# Fitting a minibinder to a DUF6294 family protein

A helix rich in leucine and alanine offers a partner few charges to pair with and few side chains to hydrogen-bond, so recognizing it is largely a problem of shape. The target, a DUF6294 family protein from an unclassified Nocardia, presents such a helix alongside surfaces of mixed polarity. The binder has 73 residues and two helices. Every structure and effect described here comes from computing and comparing models, and none is measured.

Target sequence: MTTTRSSRLRRLAPLAAAVLALGVFGATTSAGPASAAAQKWYSWDHDLHSGDCTLFGGAKWTIDSDGHAWFDGTVTSSSNDDAWLMWAELRDSNGAVLTTLHNVHYYDYNDQAKFSQNLPDKHKKYRWFADGSFNKNLYPLVAKMNLRSHC

Starting binder: DDFDDDGVDVSKLSIDEQAIFYYKKIVKNLKRFLYLASRYKKDPGNEFLREAAEYFKEKAQYYARKFLRALAQ

Here is the predicted structure of the unmutated complex.
């Protein structure tokens, strides 16, 4: 017979309840207008493939003049227990690499430029949001973006 | 379920392990939500930030329901 020892875990219930009480995000805003920072975007209108994995067409990276970047895409794998790894290179108009985006939400001591999305179930599609950063002084020079992928 | 499924078979975990697993997922997604929400307040009208914040809020809520259900067992 297993005895529960989870009184510490029950102390966390109020946090979970508070999370459930969160309303629809964006329903109230006192600020009105469009983004203040200049933006550029880079999109791929067709599927990208790496190994058993597919990044569906319509994937997009957006960067802004404050040195922020964000990704929206959908990925899948034909194998279970996979992961899509992505590195995003910012390039100038001649194709020279200016920098690689850094992942603001993932700490990998040996590779801060790695973005990853777990793909455990081959029958599912996974919507992937990622956040990056880069030296904002490079923004005016960025003309192209290249994705390196591994799955 | 398409959201943040890392393939862990939760049925193989003890009740305490399930609750810990779900709690960690709440925290991970809530942190992403709070960051994106703070960005959105500085850049209202940025549709990406609004959608991404809503996405991570919904994921945090999904795991909060699972966590509370595990505690009730």
């Amino acid at each position: 017979m297993t005895t529960t020892r989870s009184s510490r875990l029950r102390r966390l219930a109020p946090l979970a309840a508070a999370v459930l009480a969160l309303g629809v995000f964006g329903a109230t805003t006192s600020a009105g207008p469009a983004s203040a920072a200049a933006q550029k975007w880079y999109s791929w209108d067709h599927d990208l493939h790496s190994g058993d994995c597919t990044l569906f067409g319509g994937a997009k990276w957006t960067i802004d003049s404050d040195g922020h970047a964000w990704f929206d895409g959908t990925v899948t794998s034909s194998s279970n227990d996979d992961a899509w790894l992505m590195w995003a290179e910012l390039r100038d108009s001649n194709g020279a690499v200016l920098t690689t985006l850094h992942n603001v939400h993932y700490y990998d001591y040996n590779d801060q430029a790695k973005f990853s999305q777990n793909l455990p179930d081959k029958h599912k599609k996974y919507r992937w949001f990622a956040d990056g950063s880069f030296n904002k002084n490079l923004y005016p020079l960025v003309a192209k973006m290249n994705l390196r992928s591994h799955c | 379920d398409d959201f943040d499924d890392d393939g862990v078979d939760v049925s193989k975990l003890s009740i305490d392990e399930q609750a810990i697993f779900y709690y960690k997922k709440i925290v991970k997604n809530l942190k992403r939500f709070l960051y994106l929400a703070s960005r959105y307040k500085k850049d209202p009208g940025n549709e990406f930030l609004r959608e991404a914040a809503e996405y991570f809020k919904e994921k945090a809520q999904y795991y909060a329901r699972k966590f509370l259900r595990a505690l009730a067992q």

Each round alters the template, meaning the best design so far.

## Round 1

Gly7Val with Ile26Phe makes for a worse predicted binder. In the template, loop residue Gly7 grazes target Pro120, and Ile26 in the first helix grazes target Ala16 and Val19. The variant has no reliable placement; added bulk at either site may be responsible.

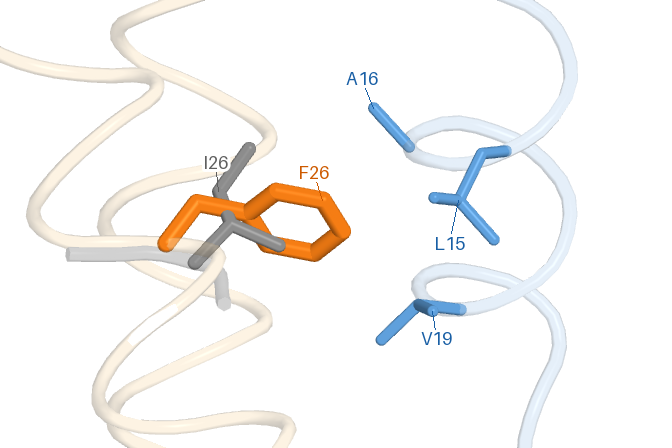
Ile26Phe beside target Leu15, Ala16 and Val19, with the old side chain gray, the new one orange and the target blue. Here and below, any dashes link polar atoms that lie close in one sampled model; the text follows the consensus of the predictions, so the two can differ.

## Round 2

The Asp43Ser, Phe48Asp variant is modelled as a compromised binder. Binder Asp43 makes only glancing contacts, but Phe48, in the second helix, lies against target Trp70, Phe71, Asp72 and Phe129. A carboxylate probably suits that aromatic, partly acidic patch poorly, and no dependable pose emerges.

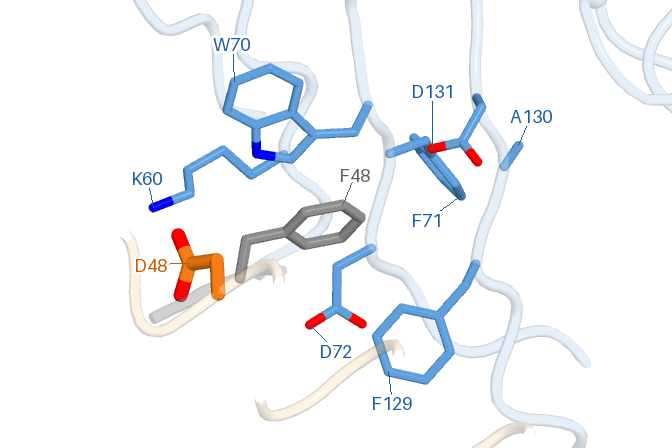
Phe48Asp, overlaid on the template's pose, near target Trp70, Phe71, Asp72 and Phe129.

## Round 3

Against the template, Phe48Tyr with Ala60Glu likely loses on predicted binding. One change adds a hydroxyl at the aromatic patch; the other puts a charge near target Val19. Either could be costly to bury, but the pose is too uncertain to tell.

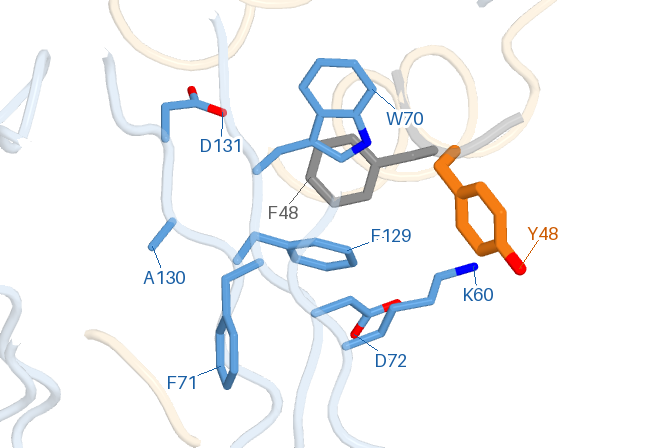
Phe48Tyr, overlaid on the template's pose, near target Trp70, Phe71, Asp72 and Phe129.

## Round 4

If Phe56Met and Ala60Leu were made, binding would be expected to suffer. The binder gives up a ring that rests on target Phe129 and enlarges a side chain beside target Val19. Without a trustworthy pose, the cause stays open.

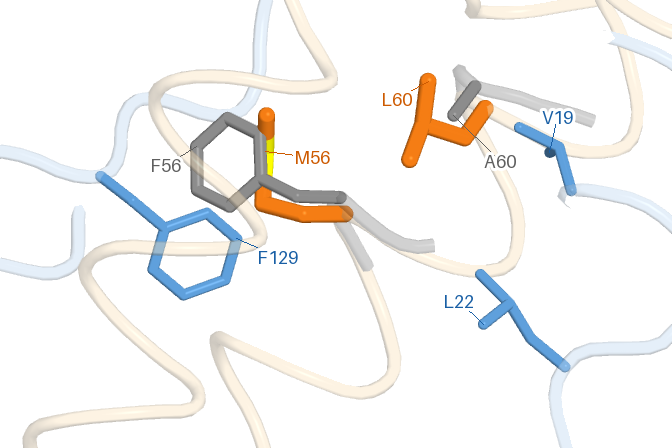
Phe56Met and Ala60Leu with target Val19, Leu22 and Phe129.

## Round 5

With Phe48Ile and Leu68Phe in place, predicted binding rises. The pose shifts, and binder residue 48 leaves the aromatic patch for target Pro140 and Leu141, an aliphatic surface that plausibly suits isoleucine. Binder Phe68 keeps leucine's contacts with target Ala13 and Ala16, and its broader face also covers Ala17 and Leu20.

Binder Ala19 and Ile26 settle against the same target helix, while binder Arg32 releases target His105 and Phe129. Neither change can be credited alone, and both enter the template.

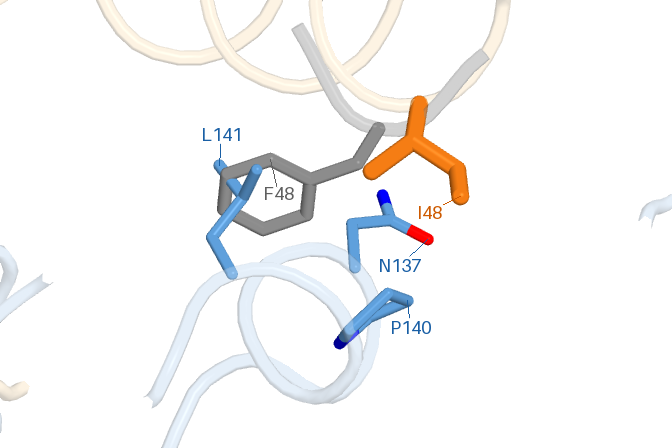
Phe48Ile, with the old binder overlaid on the new pose, beside target Asn137, Pro140 and Leu141.

## Round 6

Phe33Ile with Ala37Trp makes for a far worse predicted binder. Both first-helix positions still touch target Phe25, but that ring loses binder Tyr40 and gains binder Lys57. The original arrangement of two rings around a small alanine may cradle it better.

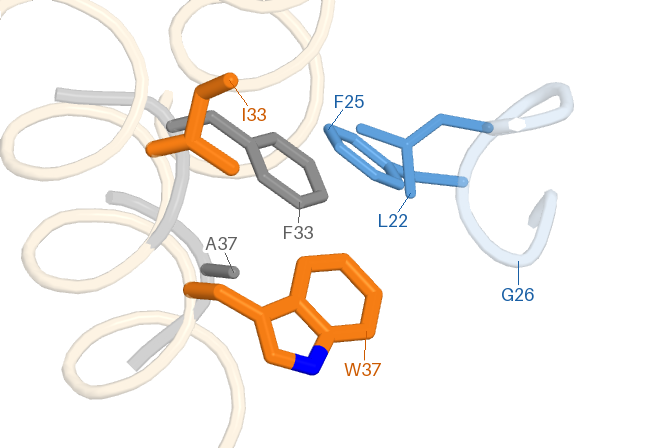
Phe33Ile and Ala37Trp with target Leu22, Phe25 and Gly26.

## Round 7

The Ala19Ile, Glu51Ser variant behaves as an improved binder in the prediction. Binder residue 19 still meets target Leu9, now with more nonpolar surface to offer. Binder Glu51 only brushes target Asn137, and serine has no lasting partner. A backbone hydrogen bond also appears between binder Asp6 and target Gln112. Fuller packing on Leu9 is one plausible explanation, and both changes are kept.

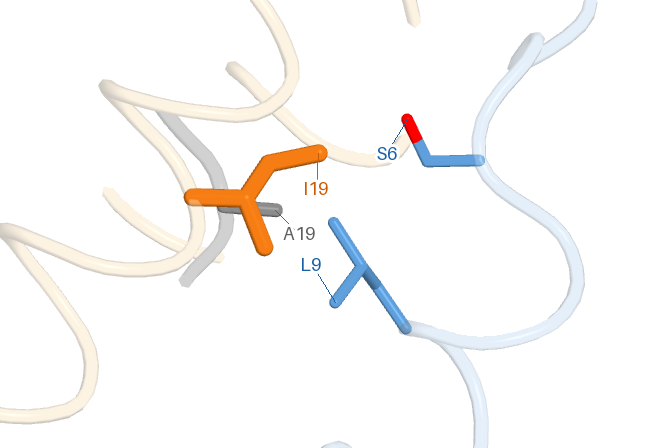
Ala19Ile beside target Ser6 and Leu9.

## Round 8

Against the template, Arg32Tyr with Arg39Lys likely wins on predicted binding, by a wide margin. Binder Arg32 merely skims target residues 97 to 99. Tyrosine lies against target Leu98 and Leu141 and hydrogen-bonds to Asp92, apparently matching a greasy patch with a polar rim.

Target Asp92 loses its salt bridge to binder residue 39 and its contacts with binder Tyr35, and Lys39 finds no steady partner. In exchange, binder Phe3, Tyr35 and Leu36 gain packing against target Leu138, Leu141 and Pro140, respectively. Both changes join the template.

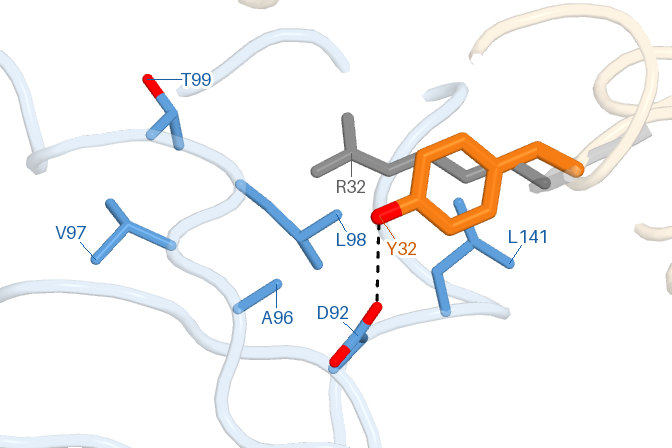
Arg32Tyr among target Asp92, Leu98, Thr99 and Leu141.

## Round 9

If Ile20Thr and Phe56Tyr were made, binding would be expected to weaken severely. In the template, Ile20 contacts target Leu9, and Phe56 contacts target Leu138 and Leu141. Each change brings a hydroxyl to a leucine surface, which may explain why the variant finds no convincing pose.

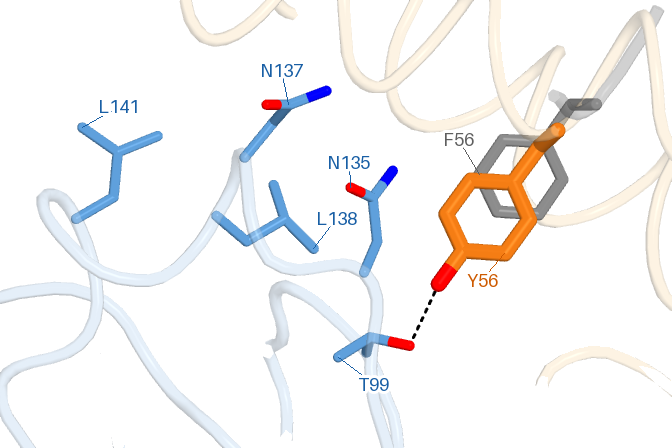
Phe56Tyr near target Asn137, Leu138 and Leu141.

## Round 10

With Tyr32Asp and Phe68Leu in place, predicted binding falls steeply. No reliable pose remains. Aspartate removes the ring from target Leu98 and Leu141 and could repel Asp92, while leucine presumably covers less of the target helix, as it does in the starting design.

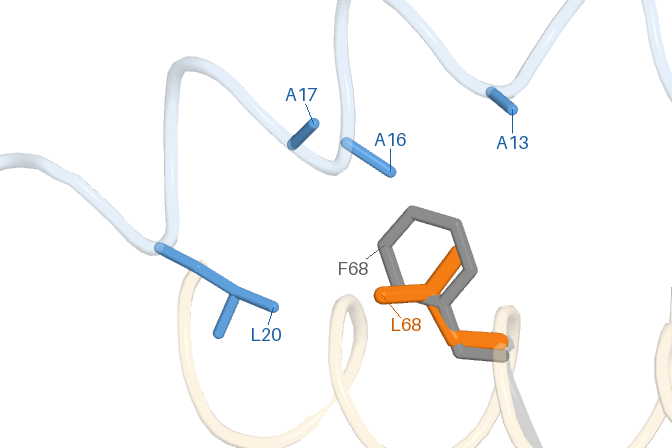
Phe68Leu, overlaid on the template's pose, with target Ala13, Ala16, Ala17 and Leu20.

## Round 11

Ile19Met with Ile48Ala makes for a worse binder in the model. Methionine still reaches target Leu9, but alanine scarcely meets target Ser65 and Pro140, where isoleucine packs. That lost packing is the visible cost, although methionine's flexibility may contribute.

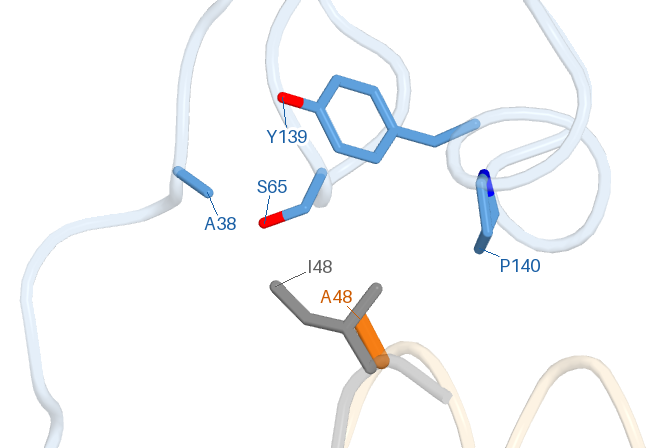
Ile48Ala near target Ala38, Ser65, Tyr139 and Pro140.

## Round 12

The Tyr32Trp, Ile48Phe variant is modelled as a badly compromised binder. The pose shifts, returning binder Phe48 to the target's aromatic patch and taking Trp32 to target His105 and Asp131. Binder Asp5 regains a salt bridge with target Lys124, but contacts with target Leu138, Pro140 and Leu141 are lost. The two surfaces appear to be competing sites, with phenylalanine at 48 perhaps favoring the poorer one.

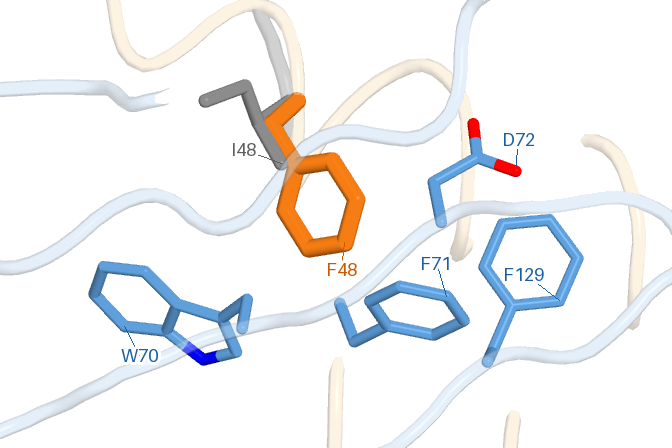
Ile48Phe, with the old binder overlaid on the new pose, beside target Trp70, Phe71, Asp72 and Phe129.

## Round 13

Against the template, Asp2Glu with Tyr32Trp likely loses heavily on predicted binding. Tryptophan keeps the packing against target Leu98 and Leu141 but makes no hydrogen bond to Asp92. In the binder's loop, residue 2 loses a faint contact with target Asn135, and Phe3 leaves target Leu138. Tyrosine's hydroxyl may supply something that a larger ring cannot.

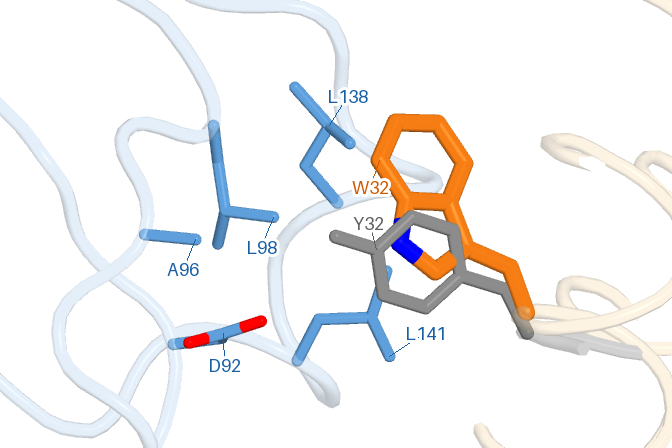
Tyr32Trp among target Asp92, Leu98, Leu138 and Leu141.

## Round 14

If Ala37Asn and Tyr55Arg were made, binding would be expected to suffer greatly. Binder residue 37 loses target Phe25, and Arg55 stays against target Asn137 without tyrosine's hydrogen bond to Asn135. The pose shifts, also separating binder Phe33 from Phe25 and breaking the bond from binder Tyr32 to target Asp92. An amide may be too polar or too large beside Phe25, though the arginine could matter as much.

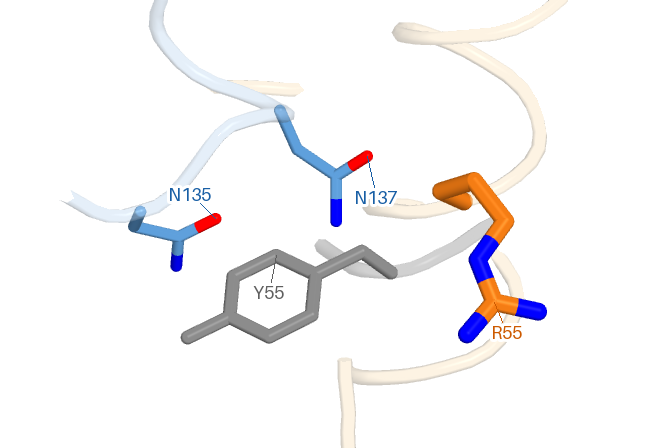
Tyr55Arg beside target Asn135 and Asn137.

## Round 15

With Phe3Asp and Ile19Leu in place, computed binding falls. Binder Phe3 rests on target Leu98 and Leu138, where a charged aspartate finds no hold. Leucine preserves the contact with target Leu9, although binder Ile26 loses target Val19. A new hydrogen bond from binder Ser51 to target Asn137 seems not to repay the lost nonpolar contacts.

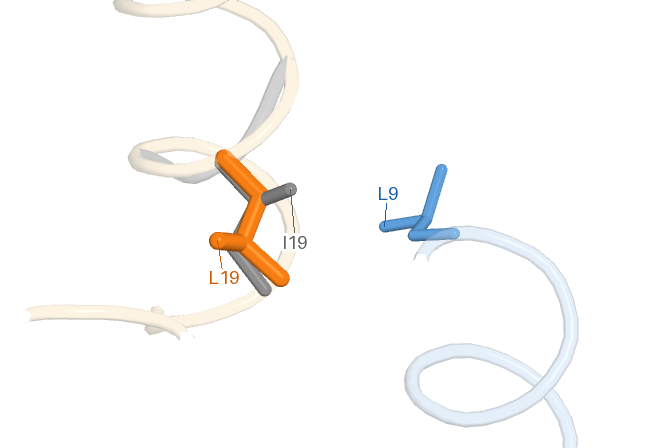
Ile19Leu beside target Leu9.

## Round 16

Leu36Phe with Lys57His makes for a much worse predicted binder. Histidine keeps target Leu22 and the backbone bond to Gly23, and adds contacts with Val24 and Phe25. However, the pose shifts: binder residue 36 leaves target Pro140 and Leu141 for Trp70, and binder Tyr32 loses target Asp92 and Leu98. As in round 12, an added ring may draw the binder toward the aromatic patch.

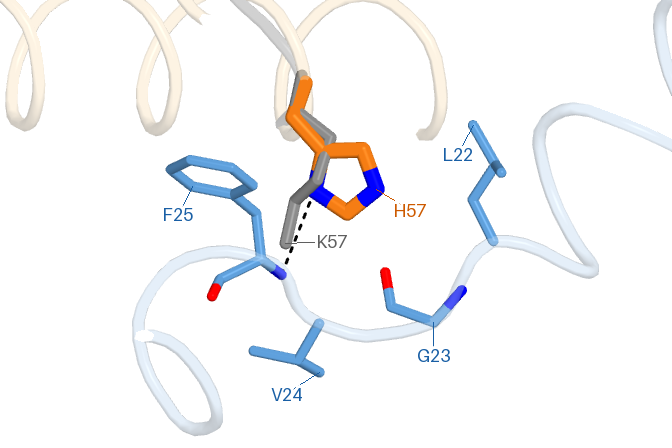
Lys57His, with the old binder overlaid on the new pose, along target Leu22, Gly23, Val24 and Phe25.

## Round 17

The Phe3Leu, Phe56Tyr variant behaves as a severely compromised binder in the prediction. Binder Leu3 fails to hold target Leu98 and Leu138, and Tyr56 keeps target Leu141 but loses Leu138. The hydrogen bond from binder Tyr55 to target Asn135 also disappears. Both variants carrying Tyr56 fare very poorly, suggesting an unwelcome hydroxyl, although neither isolates it.

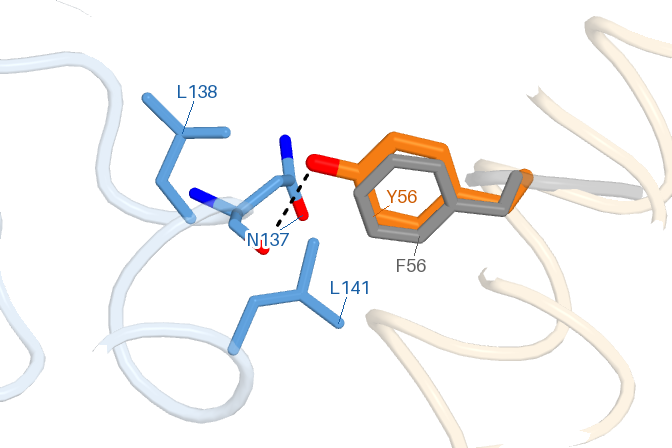
Phe56Tyr with target Asn137, Leu138 and Leu141.

## Round 18

Against the template, Phe33Val with Phe68Trp likely loses on predicted binding, and by a long way. Valine appears too short to reach target Leu22 and Phe25. Tryptophan retains target Ala13, Ala16 and Ala17 but misses Leu20 despite its size. New hydrogen bonds to target Asn137 do not compensate.

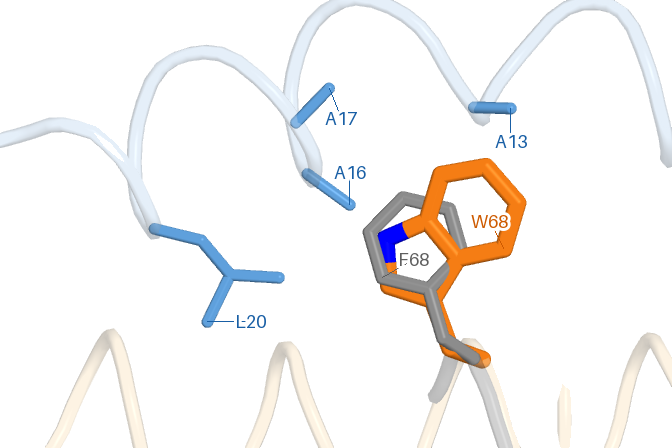
Phe68Trp over target Ala13, Ala16, Ala17 and Leu20.

## Round 19

If Asp2Glu and Glu54Asn were made, predicted binding would probably be about the same. Asparagine preserves the hydrogen bond to the backbone of target Phe25 and also packs against that residue. Binder Glu2 has no steady partner, and Phe3 again leaves target Leu138. Since these loop effects are tolerated here, Tyr32Trp is the likelier cause of the loss in round 13. The template is retained.

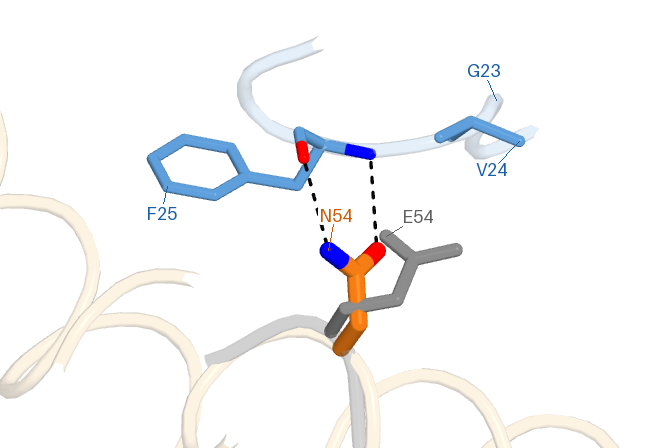
Glu54Asn beside target Gly23, Val24 and Phe25.

## What the target asks of a binder

The best design is the template from round 8, predicted to bind far better than the start. It carries Ala19Ile, Arg32Tyr, Arg39Lys, Phe48Ile, Glu51Ser and Leu68Phe.

Final sequence: DDFDDDGVDVSKLSIDEQIIFYYKKIVKNLKYFLYLASKYKKDPGNEILRSAAEYFKEKAQYYARKFFRALAQ

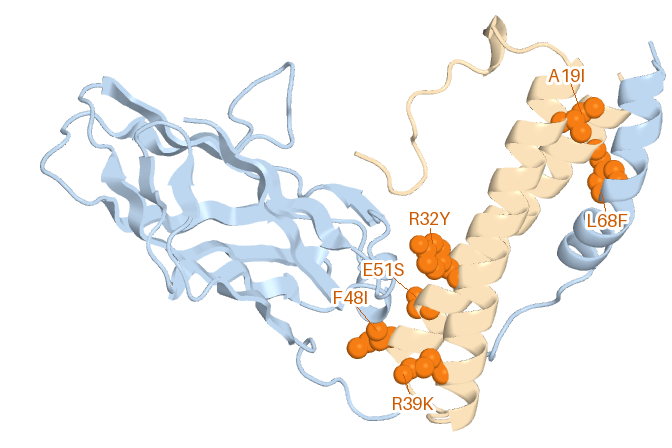
The final complex, with the target pale blue, the binder pale orange and side chains that differ from the start as orange spheres.

The predictions favor a continuous nonpolar face along the target helix from Leu9 to Leu20. Binder Ile19 and Ile20 meet Leu9, the flat ring of Phe68 covers the alanines and reaches Leu20, and binder Tyr23, Ile26, Leu30, Phe67 and Leu71 complete the lining. Beyond the helix, they favor enclosing target Phe25 with aromatic binder residues at 33 and 40 and a small one at 37, while binder Glu54, Lys57 and Gln61 hydrogen-bond to the target backbone.

On the patch formed by target Leu98, Leu138, Pro140 and Leu141, they favor phenylalanine at binder positions 3 and 56 and sizeable aliphatic side chains at 36 and 48. Binder tyrosines at 32 and 55 bond to target Asp92 and Asn135 at the rim.

Because the changes come in pairs, individual preferences remain inferences. Taken together, the predictions disfavor polar groups on the leucine surfaces, smaller side chains at binder positions 33 and 48, larger ones at 37, loss of the tyrosine at 32, and rings at 36 or 48, which accompany a move toward target Trp70.